Student: The target is PtsN, the PTS IIA-like nitrogen regulatory protein of Gammaproteobacteria.

Target sequence: MIIENILTPGRTLCDVQGASKKKILEIVAEIISEHVPAINTKDLFNKLISRERLGTTGLGKGIALPHCRSSACQHPTGLLIKLSEPVDFDSVDKQPVDLVFALIVPEENTQEHLNILQAVAERFQSEVLLSQMRAAETSEALYNIICPPA

Starting minibinder: SDGVTDEEFQHMALFVIAIFILDAVLNSILAAGEPDLRLIAYLRAVADYFERLLREHPQYLPPETARRYERFKRRSRDVLN

Tutor: Every structure and effect on binding here is computed, not measured.

Student: The first mutant is p.Thr5Trp/p.Phe20Tyr. The binder's loop residue Thr5 grazes target Arg69, while Phe20, in helix 1, rests against target Gln118, Ala121 and Glu122. What happens?

Tutor: It is far inferior by the score, so the start remains the incumbent. The model cannot place this binder reliably, leaving no contacts to interpret, and neither edit can be blamed alone.

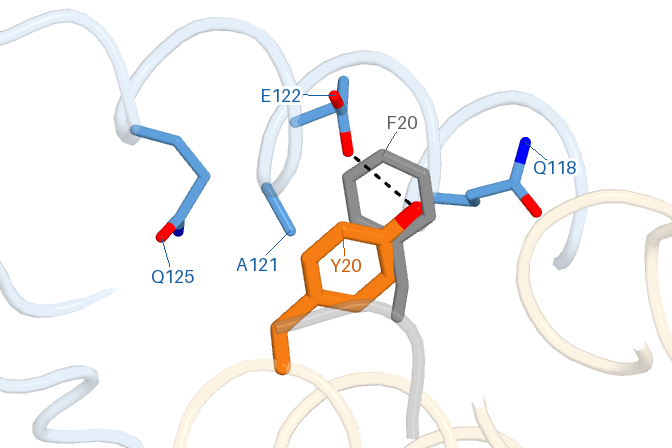
The p.Phe20Tyr edit, old side chain gray and new orange, with target Gln118, Ala121, Glu122 and Gln125 in blue. Only one of the repeated predictions is pictured each time, with dashes for its possible hydrogen bonds; a bond that most other predictions lack is treated as absent in the text.

Student: What about p.Val4Ala? This loop valine touches target Thr110, and its backbone hydrogen-bonds to target Arg69.

Tutor: Computed binding is about level, and the incumbent stays. Alanine keeps both interactions, which suggests that valine's extra methyl groups add little.

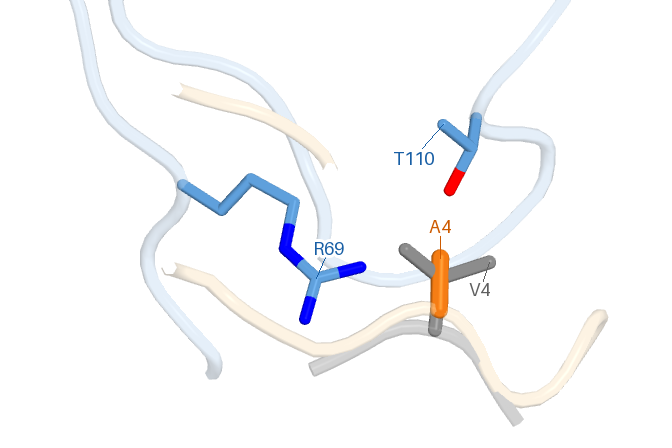
The p.Val4Ala edit beside target Arg69 and Thr110.

Student: In helix 1, Gln10 lies against target Arg51 and Leu54. How does p.Gln10Tyr fare?

Tutor: It outperforms the start in silico and becomes the incumbent. Tyrosine keeps those neighbors, reaches target His67, Cys68 and Arg69, and hydrogen-bonds to the Arg69 backbone. The broad ring probably fills this site better, with its hydroxyl securing the tip.

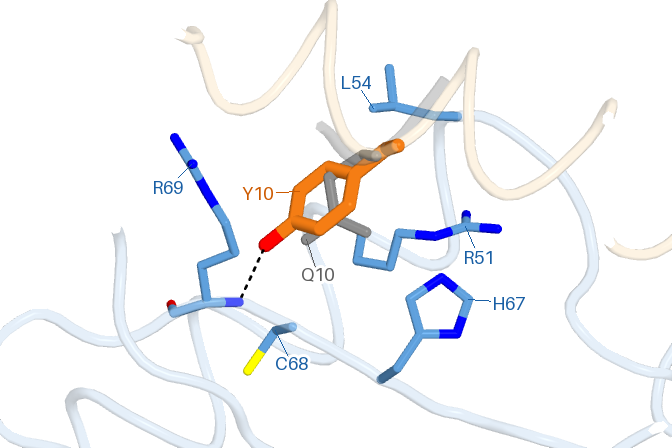
The p.Gln10Tyr edit among target Arg51, Leu54, His67, Cys68 and Arg69.

Student: And p.Asp2Ser/p.Phe20Leu? Loop residue Asp2 touches target Glu108 and hydrogen-bonds to Asn109 and Thr110; binder Phe20 meets target Gln118, Ala121 and Glu122.

Tutor: The mutant is comparable by the score, and neither edit is kept. Ser2 has no lasting contact, while Leu20 exchanges target Gln118 for Gln125. Elsewhere, binder Tyr42 loses its hydrogen bond to target Leu59, and binder Asp6 gains a salt bridge to target Lys47. Gains and losses may cancel.

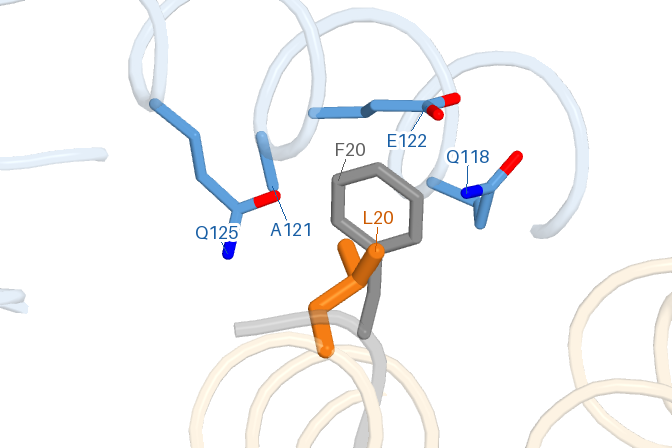
The p.Phe20Leu edit with target Gln118, Ala121, Glu122 and Gln125.

Student: Tyr42, in helix 2, hydrogen-bonds to the target's Leu59 backbone and lies against its Gly60, Lys61 and Asp93. What does p.Tyr42Arg do?

Tutor: Computed binding goes down. Arginine bonds to the target's Val92 backbone instead, touching Val92 and Asp93. That apparently fails to replace the ring's hold on the target loop from Leu59 to Lys61.

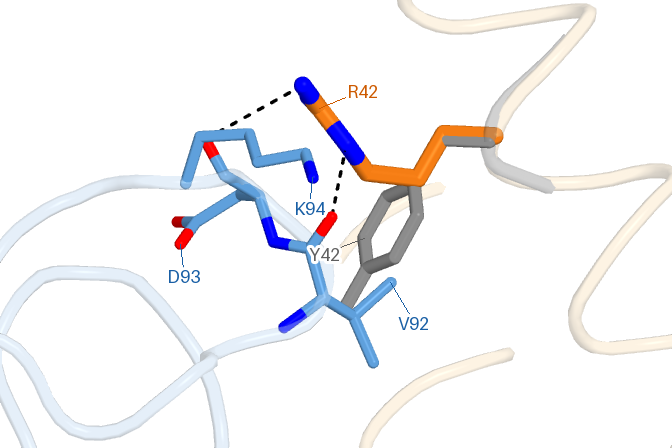
The p.Tyr42Arg edit near target Val92, Asp93 and Lys94, with the old binder overlaid on the new pose.

Student: The binder's Ser1 only brushes target Glu107 and Glu108. What comes of p.Ser1Thr?

Tutor: It roughly ties in silico and is not kept. Threonine makes the same glancing contacts, so an added methyl at the chain's end seems unimportant.

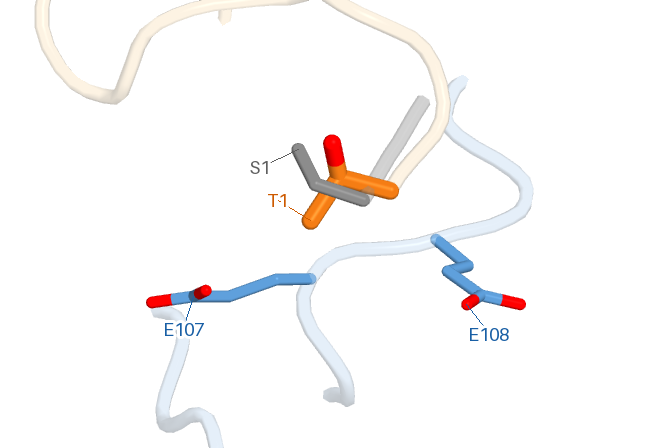
The p.Ser1Thr edit beside target Glu107 and Glu108.

Student: Next is p.Ile17Arg, at a helix 1 residue that contacts target Leu59 and Leu117.

Tutor: This is expected to be a far weaker binder. Arginine still meets target Leu59 but loses Leu117 and brings a positive charge close to target Arg51. Lost hydrophobic contact and repulsion probably both contribute.

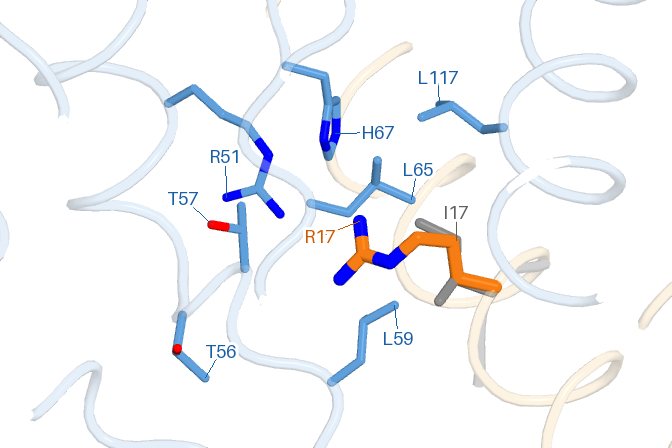
The p.Ile17Arg edit amid target residues including Arg51, Leu59, Leu65 and Leu117.

Student: How about p.Tyr42Ser, replacing the ring that lies along the target's Leu59 loop?

Tutor: It underperforms the incumbent in silico. Serine makes no persistent contact with the target. It has a hydroxyl too, but is presumably too short to deliver it to that loop.

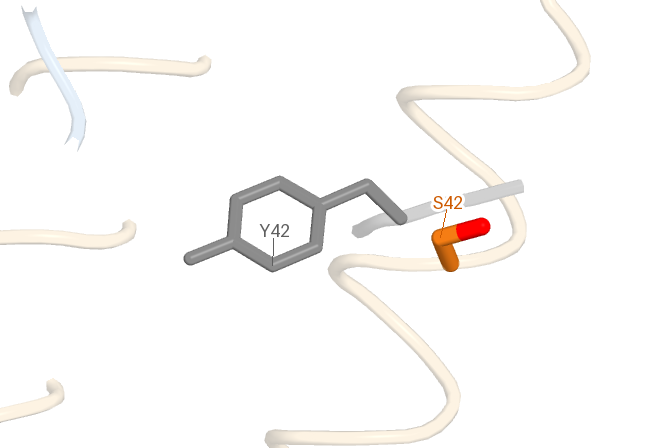
The p.Tyr42Ser edit, with the old binder overlaid on the new pose and no target residue near enough to draw.

Student: Consider p.Asp6Glu/p.Ala13Trp in helix 1. Asp6 forms a salt bridge with target Arg69, near the like-charged Glu107; Ala13 skims target His67, Leu114 and Leu117.

Tutor: It is much less likely to bind, by the model. Glu6 keeps the same charge pairings. Trp13 presses against target His67, His113, Leu114 and Leu117, but binder Phe9 loses target His113 and Leu117, and binder Met12 loses target Leu114. The indole may crowd its neighbors, though the edits are not tested separately.

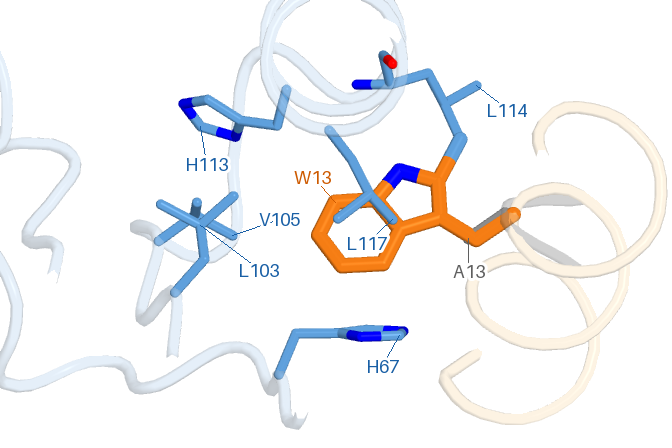
The p.Ala13Trp edit among target residues including His67, His113, Leu114 and Leu117.

Student: What of p.Tyr42Phe? The tyrosine offers both ring contacts and a hydrogen bond to the target's Leu59 backbone.

Tutor: It is inferior by the score. Phenylalanine still touches target Gly60, Lys61 and Asp93 but cannot make that bond. Together with arginine and serine, it suggests that this position needs a hydroxyl held out on a ring.

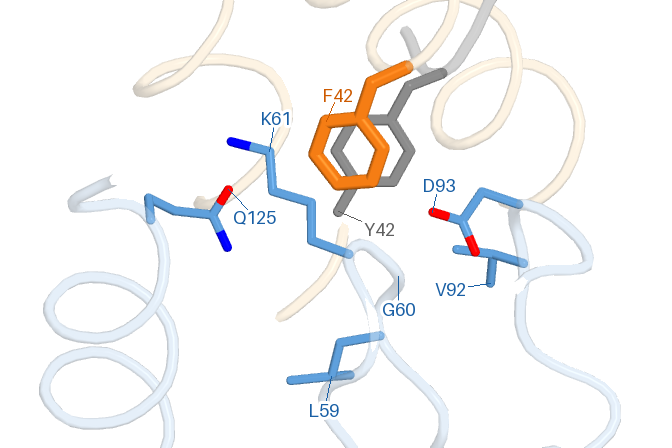
The p.Tyr42Phe edit with target residues including Leu59, Gly60, Lys61 and Asp93.

Student: Leu14, in helix 1, leans against target Arg51. What follows from p.Leu14Asp?

Tutor: Computed binding goes up, and the new incumbent carries both Tyr10 and Asp14. Aspartate forms a salt bridge with target Arg51, whose positive charge is likely better matched by a carboxylate than by a hydrocarbon.

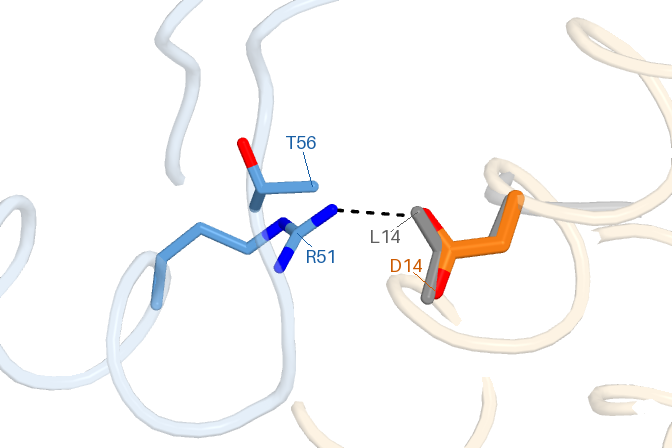
The p.Leu14Asp edit beside target Arg51 and Thr56.

Student: And p.Tyr10Leu? Tyr10 spans target Arg51, Leu54, His67, Cys68 and Arg69, bonding to the Arg69 backbone.

Tutor: That is expected to be a weaker binder. Leucine reaches only target Arg51 and Leu54, as glutamine does. Hydrophobicity alone seems no substitute for tyrosine's reach and hydrogen bond.

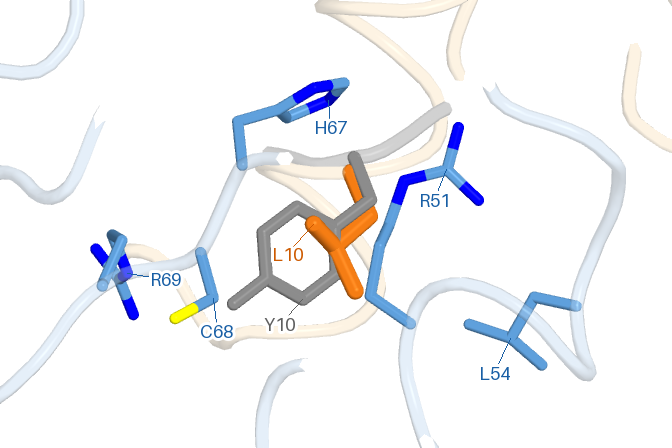
The p.Tyr10Leu edit among target Arg51, Leu54, His67, Cys68 and Arg69.

Student: Take p.Ala24Ser/p.Tyr42Arg. Ala24, in helix 1, touches target Gln125, and binder Tyr42 engages the target's Leu59 loop and Asp93.

Tutor: Computed binding goes down sharply. Ser24 still touches target Gln125. Arg42 contacts target Lys61, forms a salt bridge with Asp93 and hydrogen-bonds to Gln125, but lacks the Leu59 bond. Arginine alone already underperforms, so it probably contributes; the contacts do not explain the larger drop.

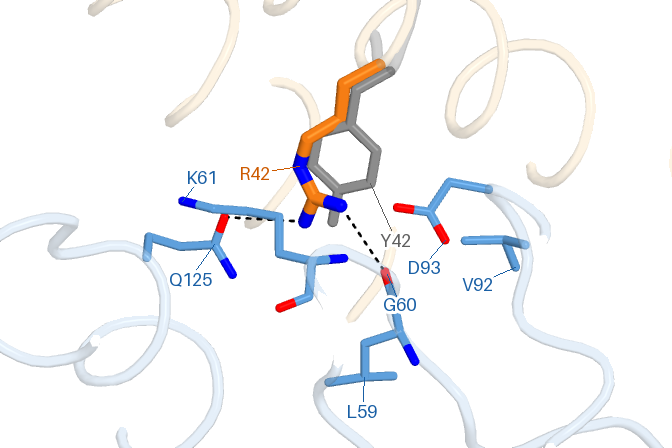
The p.Tyr42Arg edit with target residues including Leu59, Lys61, Asp93 and Gln125.

Student: In helix 2, Tyr49 rests on target Val92. How does p.Tyr49His compare?

Tutor: It is about equal by the score, so tyrosine stays. Histidine also rests on that valine, suggesting that either ring suffices.

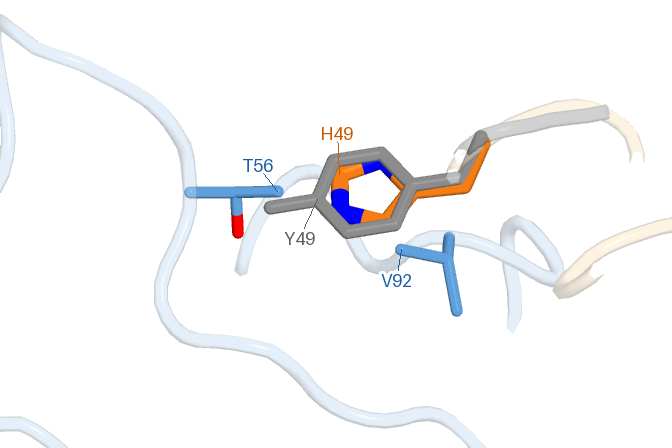
The p.Tyr49His edit near target Thr56 and Val92.

Student: What about p.Phe9His? This helix 1 ring nestles among target Arg69, Val105, Thr110, His113, Leu114 and Leu117.

Tutor: It is about as likely to bind, by the model, and is not kept. Histidine retains target Arg69, Thr110 and His113 and adds a hydrogen bond to Thr110, which may offset the lost hydrophobic contacts.

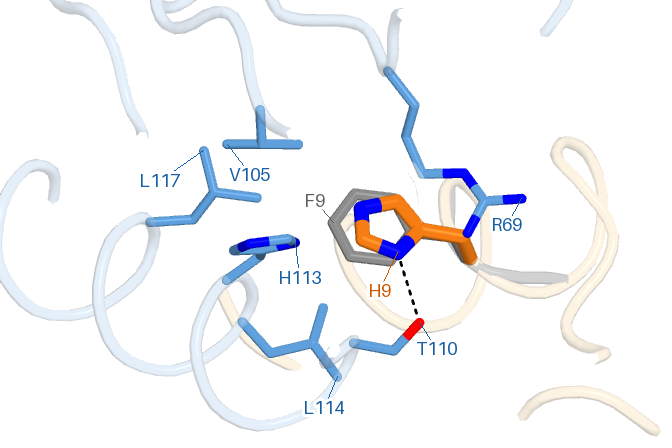
The p.Phe9His edit among target Arg69, Val105, Thr110, His113, Leu114 and Leu117.

Student: The incumbent's Asp2 hydrogen-bonds to target Thr110. What happens with p.Asp2Tyr?

Tutor: Computed binding hardly moves, and aspartate stays. Tyrosine finds no stable partner, while the backbone of binder Thr5 gains a hydrogen bond to target Arg69. As with serine here, the lost bond appears dispensable or easily compensated.

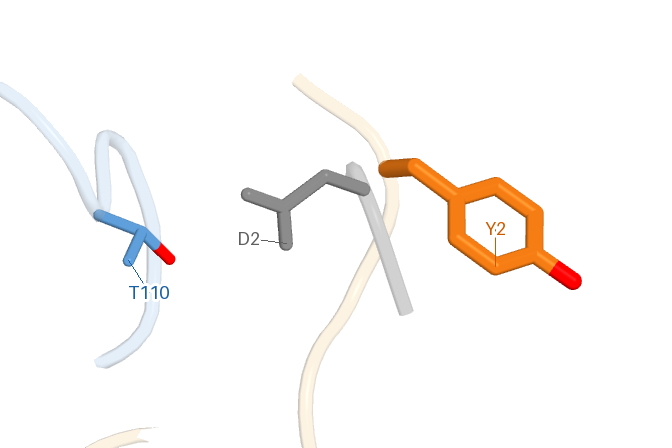
The p.Asp2Tyr edit beside target Thr110.

Student: Next is p.Phe20Gly/p.Ile21Thr in helix 1. Phe20 now touches target Gln118 and Glu122, and Ile21 touches target Leu59 and Gln125.

Tutor: The mutant is superior by the score and becomes the incumbent. Gly20 scarcely reaches the ring's former partners, and Thr21 keeps only target Gln125. However, binder Val16, Ile17 and Ala24 gain contacts with target Leu114, Leu65 and Glu122, respectively. Less bulk may let the helix settle closer, although neither edit can be credited alone.

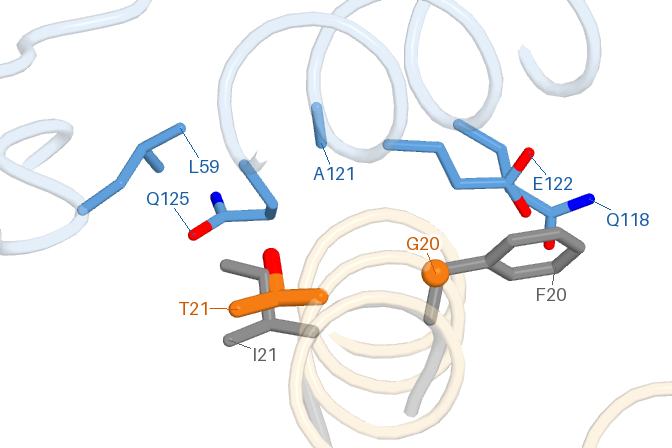
The p.Phe20Gly/p.Ile21Thr edits with target Leu59, Gln118, Ala121, Glu122 and Gln125.

Student: And p.Thr21Val, at the threonine now touching target Gln125?

Tutor: It performs much the same in silico, so threonine stays. The similarly shaped valine keeps that contact, suggesting that the hydroxyl is unnecessary. Elsewhere, changes may balance: binder Arg38 gains a salt bridge to target Glu127, while binder Ile17 loses target Leu59 and Ala121.

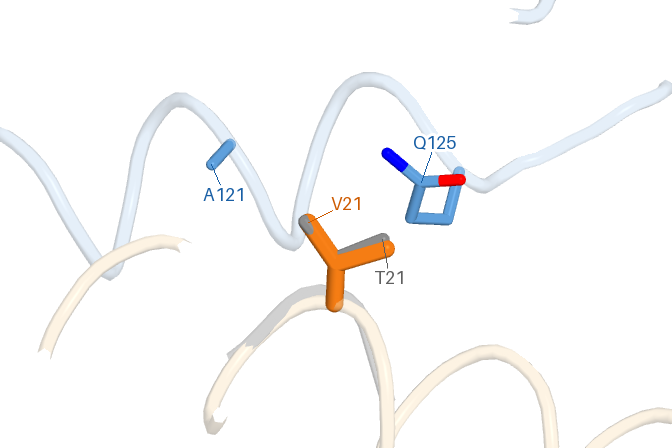
The p.Thr21Val edit beside target Ala121 and Gln125.

Student: Which design ranks highest overall?

Tutor: The one carrying p.Gln10Tyr/p.Leu14Asp/p.Phe20Gly/p.Ile21Thr. It is expected to be a far stronger binder than the start, and its interface is confidently predicted.

Its sequence: SDGVTDEEFYHMADFVIAIGTLDAVLNSILAAGEPDLRLIAYLRAVADYFERLLREHPQYLPPETARRYERFKRRSRDVLN

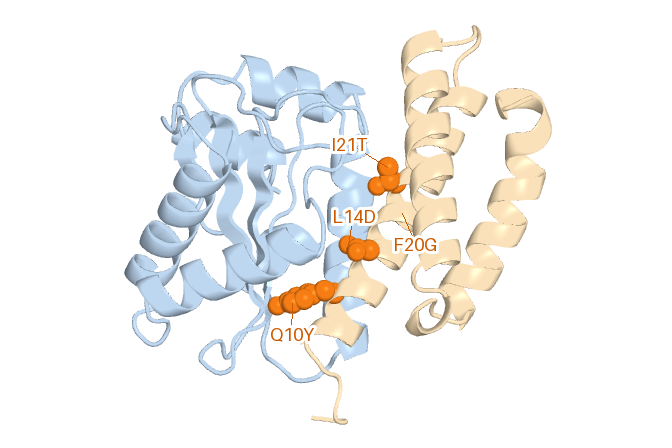
The final complex, target pale blue and binder pale orange, with side chains that differ from the start as orange spheres.

Student: So what does this target want from a binder?

Tutor: The predictions favor tyrosines at binder positions 10 and 42, each combining ring contacts with a hydrogen bond to the target backbone, at Arg69 and Leu59 respectively. They also favor an acidic residue at 14, facing target Arg51, and a hydrophobic one at 17, against target Leu59, Leu65 and Leu117. Smaller residues at 20 and 21 are favored as a pair.

Binder Asp6 pairs with target Arg69, positions 9 and 49 accept histidine in place of their larger rings, and positions 1, 2 and 4 tolerate the edits tried. The predictions argue against replacing either key tyrosine or putting arginine at 17. Added bulk at 5, 13 or 20 also looks risky, though that evidence comes only from paired edits.